# Exploring a minibinder interface with a LuxR-family protein

The target is a LuxR-family regulatory protein from Streptomycetaceae, or possibly one domain of it.

Target sequence: MESLTPREREVLRCMVAGLGRKAVAERLFLSPHTVRTHMQNVLGKLGVHSTLAAVALARRAGVGPADPGTGPLGRDVVERGSQLAQ

The site centers on a helical face bearing the target's Leu52, Ala53, Ala56, Leu57, Arg59 and Arg60. Beside it lie the Gly47–Ser50 loop and another helix carrying Met15 and Val16.

Starting minibinder, 83 residues: SPSYNFSPEEVRRLLERAERMSEAQVRRNLDRMFAWLEAKGDVTRRQVEDHIRNLPPARIRREFRDMARVVLEIARADAAAAQ

Backbone model:
Amino acid sequence: MESLTPREREVLRCMVAGLGRKAVAERLFLSPHTVRTHMQNVLGKLGVHSTLAAVALARRAGVGPADPGTGPLGRDVVERGSQLAQ
Amino acid sequence: SPSYNFSPEEVRRLLERAERMSEAQVRRNLDRMFAWLEAKGDVTRRQVEDHIRNLPPARIRREFRDMARVVLEIARADAAAAQ
Repeated sequence: MESLTPREREVLRCMVAGLGRKAVAERLFLSPHTVRTHMQNVLGKLGVHSTLAAVALARRAGVGPADPGTGPLGRDVVERGSQLAQ
Repeated sequence: SPSYNFSPEEVRRLLERAERMSEAQVRRNLDRMFAWLEAKGDVTRRQVEDHIRNLPPARIRREFRDMARVVLEIARADAAAAQ
């Protein structure tokens, strides 16, 4: 698997969790356009043309779904906070 | 109930025959692949339903080739693990 950036990995984990573009944007505090770009980059790096194919490959590579509890008290809040500071 | 035995050989043949299959045959085999992946826990029913809803007819053969490559990879891994 081509190396994904940290943001692309977050987007991929949301995709594995079944989140669509709008839900990913809301969760990661990104615009829908930015999420679309990240999703397109993820698909290209995985060599596929659909989110479903990407999800299946990701799960086989050990990428689990985003934690449903990634809200204010989740473990991702610390990492997400540093990314949001940019 | 979906087939639990997509062998690597079966999937490889489907890929080789993809351009010769009718659109209906491609659709049926694609649906079988979705069901198989769901049964293995690699995708959820909701993900499959949402994907099918948003899959335009013009992209069905490309989607089939994408999914068949993924299924082939999984089938090969499962076969190796069974050794």

Every structure and effect here is computed, not measured, with effects drawn from comparisons of predicted interfaces. Substitutions are always in the binder, and each variant is built from and compared with the running best.

## 1. p.Leu37Met/p.His51Ile

Leu37, in helix 2, rests on the target's Ala56, while His51, in helix 3, lies against its Leu52. The pair is a predicted loss for binding. No reliable pose emerges, so the cause is unclear, though staying hydrophobic at 37 and becoming so at 51 is evidently not enough.

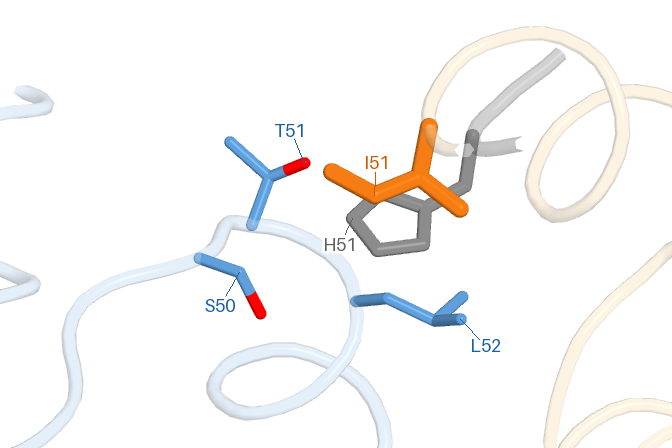
The p.His51Ile substitution near target Ser50, Thr51 and Leu52, with the old side chain gray, the new one orange and target residues blue. Here and below, any dashes link polar atoms that lie close in one sampled model; some don't hold up in repeat predictions, and the text doesn't count them.

## 2. p.Phe34Tyr/p.Gly41Met

Phe34, in helix 2, contacts the target's Leu52, and loop residue Gly41 hydrogen-bonds through its backbone to the target's Arg59. Following these substitutions, modelled binding is reduced.

Tyr34 keeps its contact and Met41 meets the target's Arg60, but the backbone bond disappears, as does packing by the binder's Leu37 and Val43. Replacing a flexible glycine may reshape the loop, although the tyrosine could also contribute.

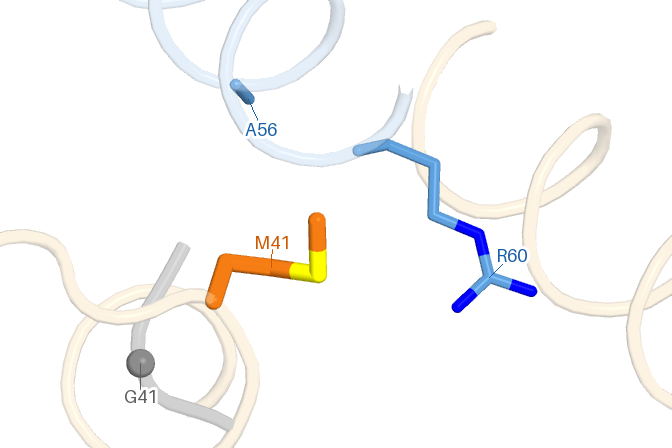
The p.Gly41Met substitution near target Ala56 and Arg60, with the old binder laid onto the new pose.

## 3. p.Asp66Lys/p.Ile74Gln

In helix 4, Asp66 sits against the target's Val48 and hydrogen-bonds to its His49, while Ile74 leans on the target's Arg60. Predicted affinity goes down sharply, and the binder cannot be placed with confidence. Either losing a hydrogen-bond acceptor or making a nonpolar contact polar could be responsible.

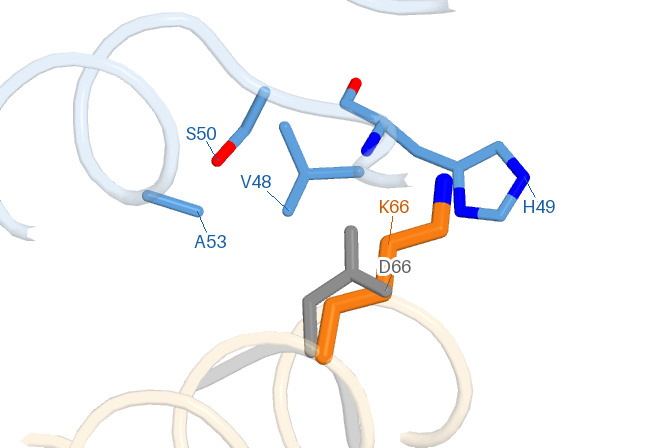
The p.Asp66Lys substitution, laid onto the earlier pose, beside target Val48, His49, Ser50 and Ala53.

## 4. p.Met67Phe

Met67, in helix 4, covers the target's Ala53. With p.Met67Phe in place, the binder roughly matches the running best in the predictions.

The ring also reaches the target's Leu52, but the binder's Gln47 loses its hydrogen bond to the backbone of target Met15. These effects may cancel, and Met67 stays.

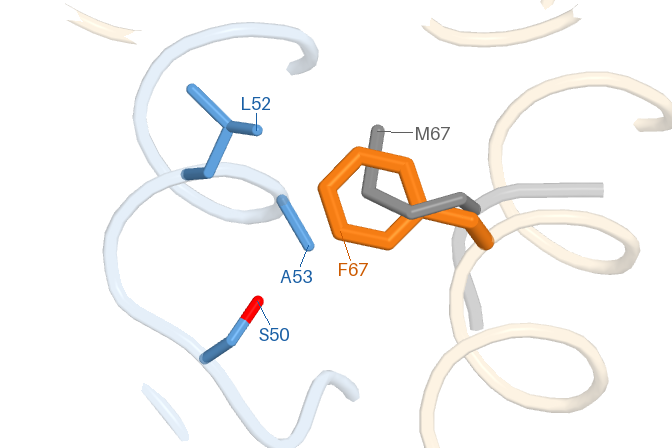
The p.Met67Phe substitution beside target Ser50, Leu52 and Ala53.

## 5. p.Glu63Gln/p.Asp66Glu

Glu63, in helix 4, hydrogen-bonds to the target's Ser50, and Asp66 engages its Val48 and His49. We'd expect this variant to bind more strongly than the running best, and both substitutions carry forward.

Gln63 only grazes Ser50, and the binder's Arg62 leaves His49. Glu66, however, bonds to the side chains and backbone of both target residues and adds packing on target Ala53. Its extra methylene probably helps the carboxylate reach the loop, though neither substitution is tested alone.

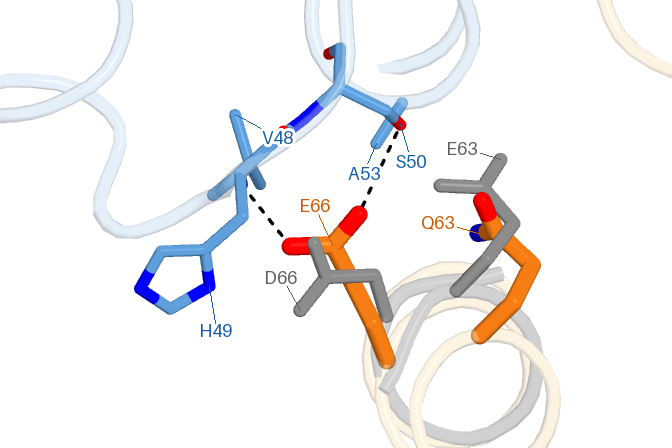
The p.Glu63Gln/p.Asp66Glu pair beside target Val48, His49, Ser50 and Ala53.

## 6. p.Glu66Gln/p.Ala77Leu

Glu66 holds the target's His49 and Ser50, whereas Ala77, farther along helix 4, has no lasting contact. Introduced into the running best, the pair produces a large loss in predicted binding.

Gln66 merely touches His49, and Leu77 finds no steady partner. The likely problem is that an amide replaces one accepting oxygen with a donor and removes the charge.

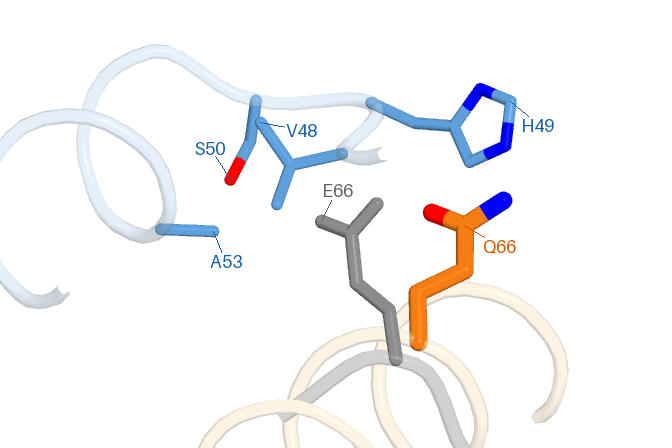
The p.Glu66Gln substitution beside target Val48, His49, Ser50 and Ala53.

## 7. p.Asp42Leu/p.Ile74Tyr

Loop residue Asp42 touches the target's Ala56 and forms a salt bridge with its Arg60, which Ile74 also contacts. The pair is predicted to be about binding-neutral and is not kept.

Leu42 gives up both partners for the target's Arg59. Tyr74 lies against Ala56 and Arg60 and hydrogen-bonds to their backbone. A neutral total can conceal opposing effects.

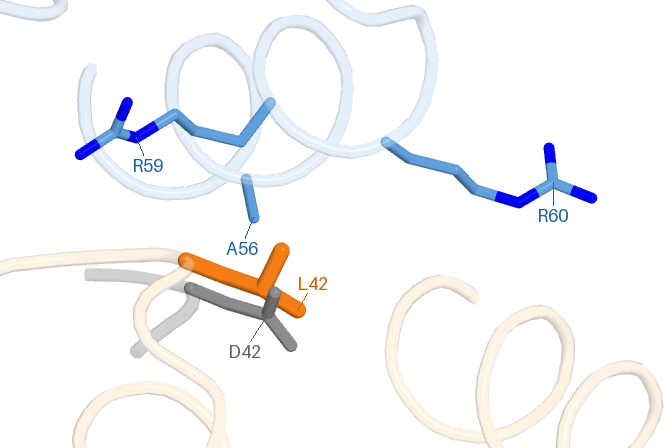
The p.Asp42Leu substitution near target Ala56, Arg59 and Arg60, with the old binder laid onto the new pose.

## 8. p.Lys40Glu/p.Glu66Ser

Lys40, in helix 2, sits near the like-charged target Arg60, and Glu66 bonds to the target's loop. Following these substitutions, computed binding is greatly reduced, with no dependable pose. Reversing the charge at 40 should relieve repulsion, but serine is probably too short to replace glutamate's bonds.

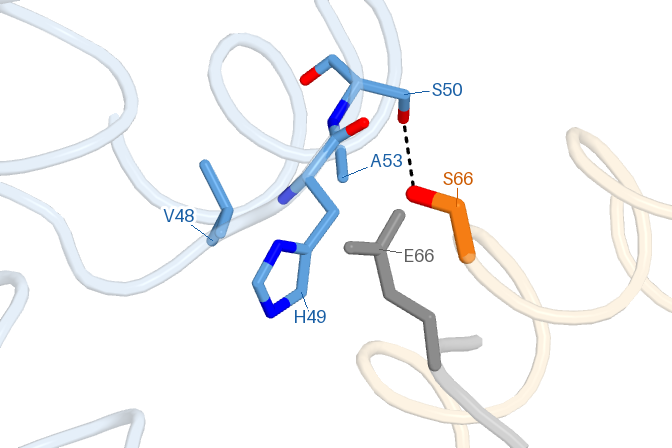
The p.Glu66Ser substitution beside target Val48, His49, Ser50 and Ala53.

## 9. p.Phe34Tyr/p.Met67Glu

Phe34 and Met67 cover the target's Leu52 and Ala53, respectively. Predicted affinity for this variant falls steeply.

Tyr34 retains its contact, while Glu67 trades Ala53 for a hydrogen bond to target Ser50. The binder's Val70 and Ile74 gain packing, but Leu37 loses its contact and Glu66 loses part of its hold. A charge may be unwelcome on this nonpolar patch, although Tyr34 is again a suspect.

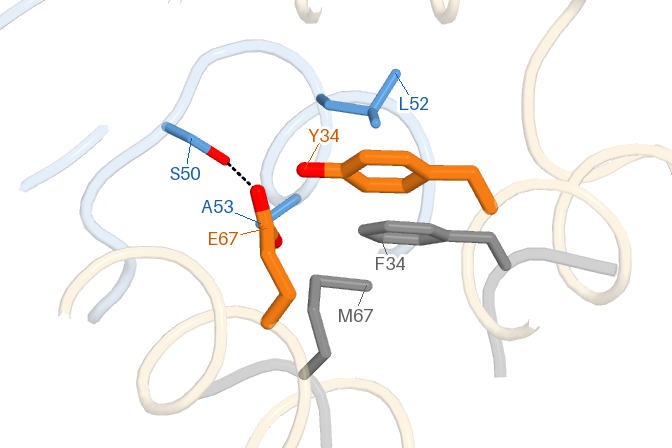
The p.Phe34Tyr/p.Met67Glu pair beside target Ser50, Leu52 and Ala53.

## 10. p.Glu66Gln/p.Glu73Leu

Glu66 grips the target's loop, while Glu73, also in helix 4, just brushes the target's Leu57. With this pair in place, the modelled binder badly underperforms the running best and has no convincing pose. Gln66 is shared with variant 6, which again points toward the missing carboxylate.

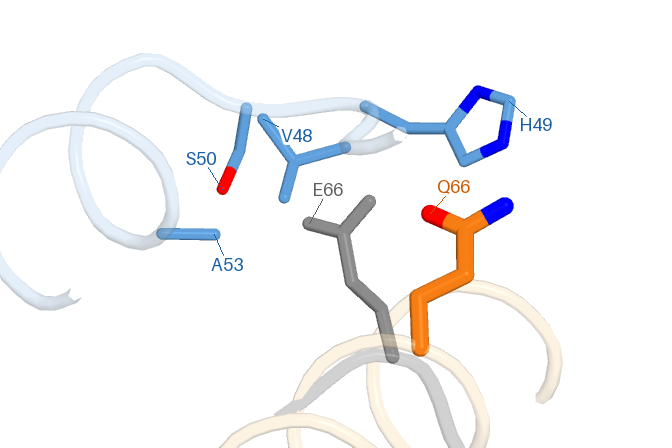
The p.Glu66Gln substitution near target Val48, His49, Ser50 and Ala53.

## 11. p.Glu66Arg/p.Met67Ile

These neighbors contact the target's Val48–Ser50 stretch and Ala53. We'd expect binding to be much weaker than the running best's, and the placement is uncertain. Arginine donates hydrogen bonds where glutamate accepts them, and branched isoleucine may also fit differently from methionine.

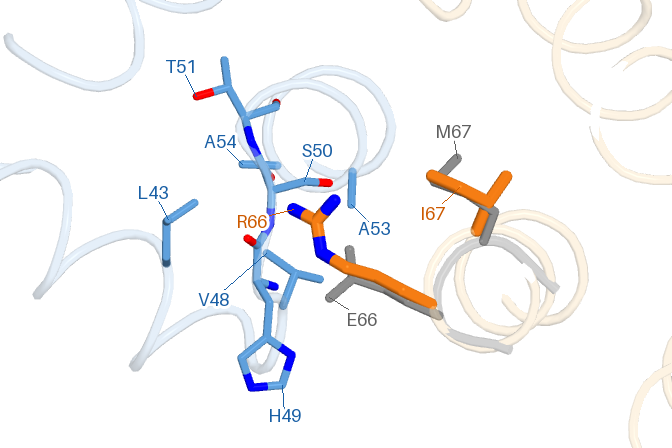
The p.Glu66Arg/p.Met67Ile pair, laid onto the earlier pose, near target Val48, His49, Ser50 and Ala53.

## 12. p.Asp42Leu

Asp42 contacts the target's Ala56 and pairs with its Arg60. Introduced into the running best, p.Asp42Leu produces a large gain in predicted binding and carries forward.

Leu42 nestles against the target's Ala56, Arg59 and Arg60. Arginine has a nonpolar stem, and covering it plausibly outweighs an exposed salt bridge. Variant 7 differs only by Tyr74, which apparently cancels this benefit, perhaps by competing for Ala56 and Arg60.

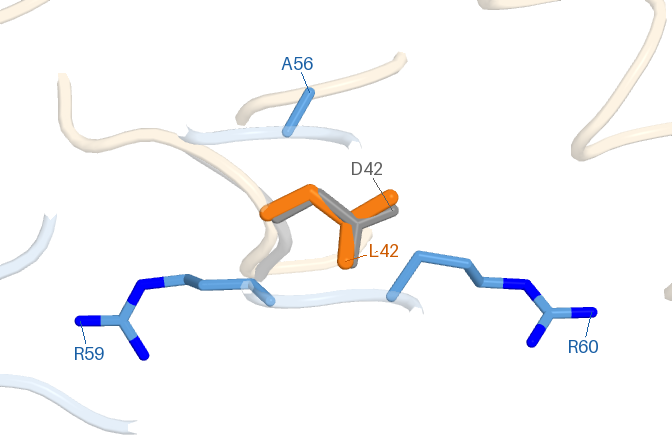
The p.Asp42Leu substitution beside target Ala56, Arg59 and Arg60.

## 13. p.Leu42Asp/p.Glu49Arg

Leu42 spans the target's Ala56, Arg59 and Arg60, while the binder's Glu49, in helix 3, makes no steady contact. The pair is a large predicted loss for binding.

Asp42 restores the salt bridge but leaves Arg59, and the binder's Arg49 stays unengaged. This mirrors variant 12, suggesting that losing leucine is the main cost.

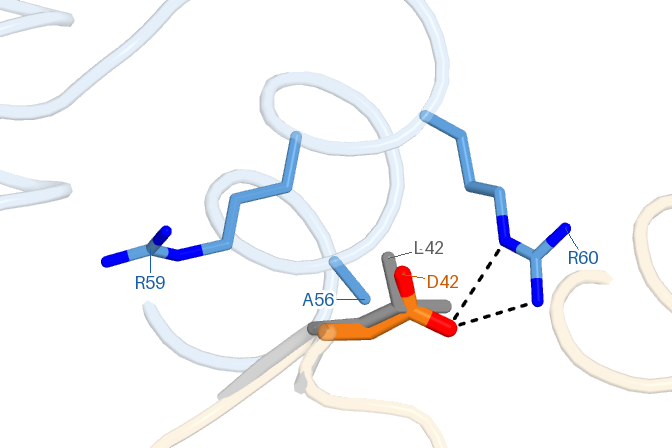
The p.Leu42Asp substitution beside target Ala56, Arg59 and Arg60.

## 14. p.Glu66Lys

Glu66 hydrogen-bonds to the target's His49 and Ser50. Following p.Glu66Lys, modelled binding is drastically reduced.

The binder adopts a different pose, with Lys66 against the target's Ala85. This lone substitution is the clearest evidence that position 66 matters, presumably because lysine cannot accept the loop's hydrogen bonds.

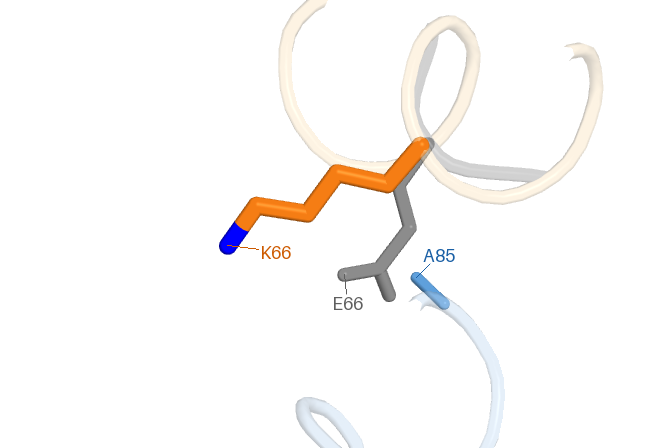
The p.Glu66Lys substitution near target Ala85, with the old binder laid onto the new pose.

## 15. p.Gln63Asp/p.Ala77Leu

Gln63 and Ala77 only skim the target's Ser50 and Arg60, respectively. Predicted affinity goes up, and both substitutions carry forward.

Asp63 remains marginal, but Leu77, unengaged in variant 6, now lies against Arg60 and bonds to it through its own backbone. The binder's Arg62, Met67 and Ile74 add contacts with target His49, Leu52 and Ala56, respectively. Leucine looks the likelier contributor, but its effect is not isolated.

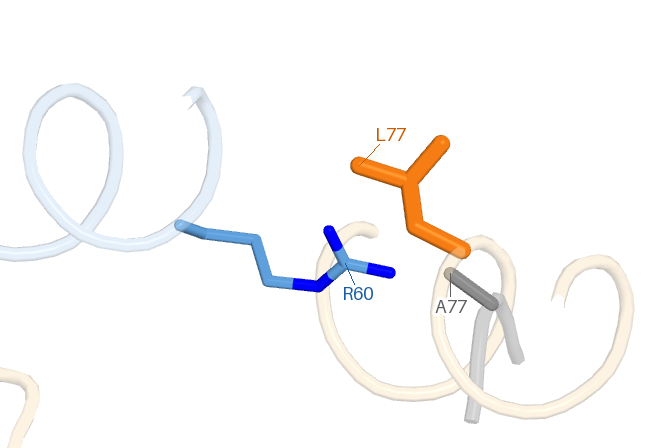
The p.Ala77Leu substitution beside target Arg60.

## 16. p.Glu66Gln/p.Ile74Tyr

Glu66 binds the target's loop, and Ile74 covers its Ala56 and Arg60. With this pair in place, the binder is predicted to fall far short of the running best.

Gln66 keeps its packing but loses hydrogen bonds to the His49 side chain and Ser50 backbone. Tyr74 bonds to the backbone of Ala56 and Arg60, while the binder's Leu77 loses its backbone bond. Both substitutions may contribute.

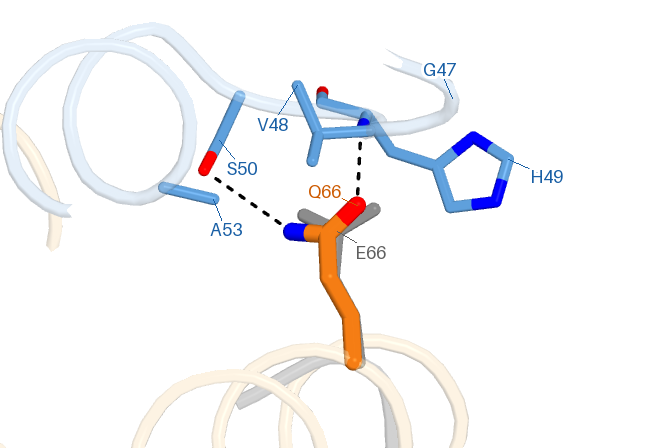
The p.Glu66Gln substitution beside target Gly47, Val48, His49, Ser50 and Ala53.

## What this target wants

The overall best is variant 15, which carries p.Asp42Leu/p.Glu63Asp/p.Asp66Glu/p.Ala77Leu relative to the start. Its modelled interface is confident, and its predicted binding is far stronger than the starting design's.

Final sequence: SPSYNFSPEEVRRLLERAERMSEAQVRRNLDRMFAWLEAKGLVTRRQVEDHIRNLPPARIRRDFREMARVVLEIARLDAAAAQ

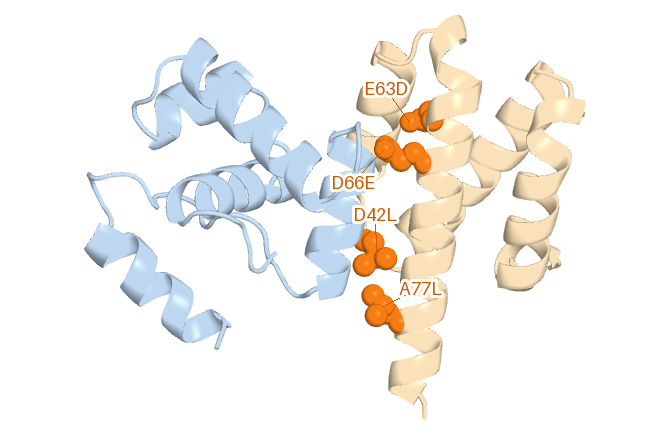
The final complex, with the target pale blue, the binder pale orange and side chains that differ from the start as orange spheres.

The predictions favor glutamate at binder position 66, long enough to accept hydrogen bonds from both His49 and Ser50 of the target. They also favor leucine at 42, and probably at 77, against the target's arginines. Between these ends, the binder's Phe34, Leu37, Val43, Val48, His51, Met67, Val70 and Ile74 cover the target's nonpolar helix face, with phenylalanine tolerated at 67. The binder's Gln47 bonds to the backbone of target Met15 and Val16, and Asp78 pairs with target Arg60, though neither is varied here.

The predictions argue against lysine at 66, aspartate in place of Leu42, and tyrosine at 74 alongside Leu42. Glutamine, serine or arginine at 66, glutamate at 67, tyrosine at 34 and methionine at 41 also look best avoided, although each is seen only in combination.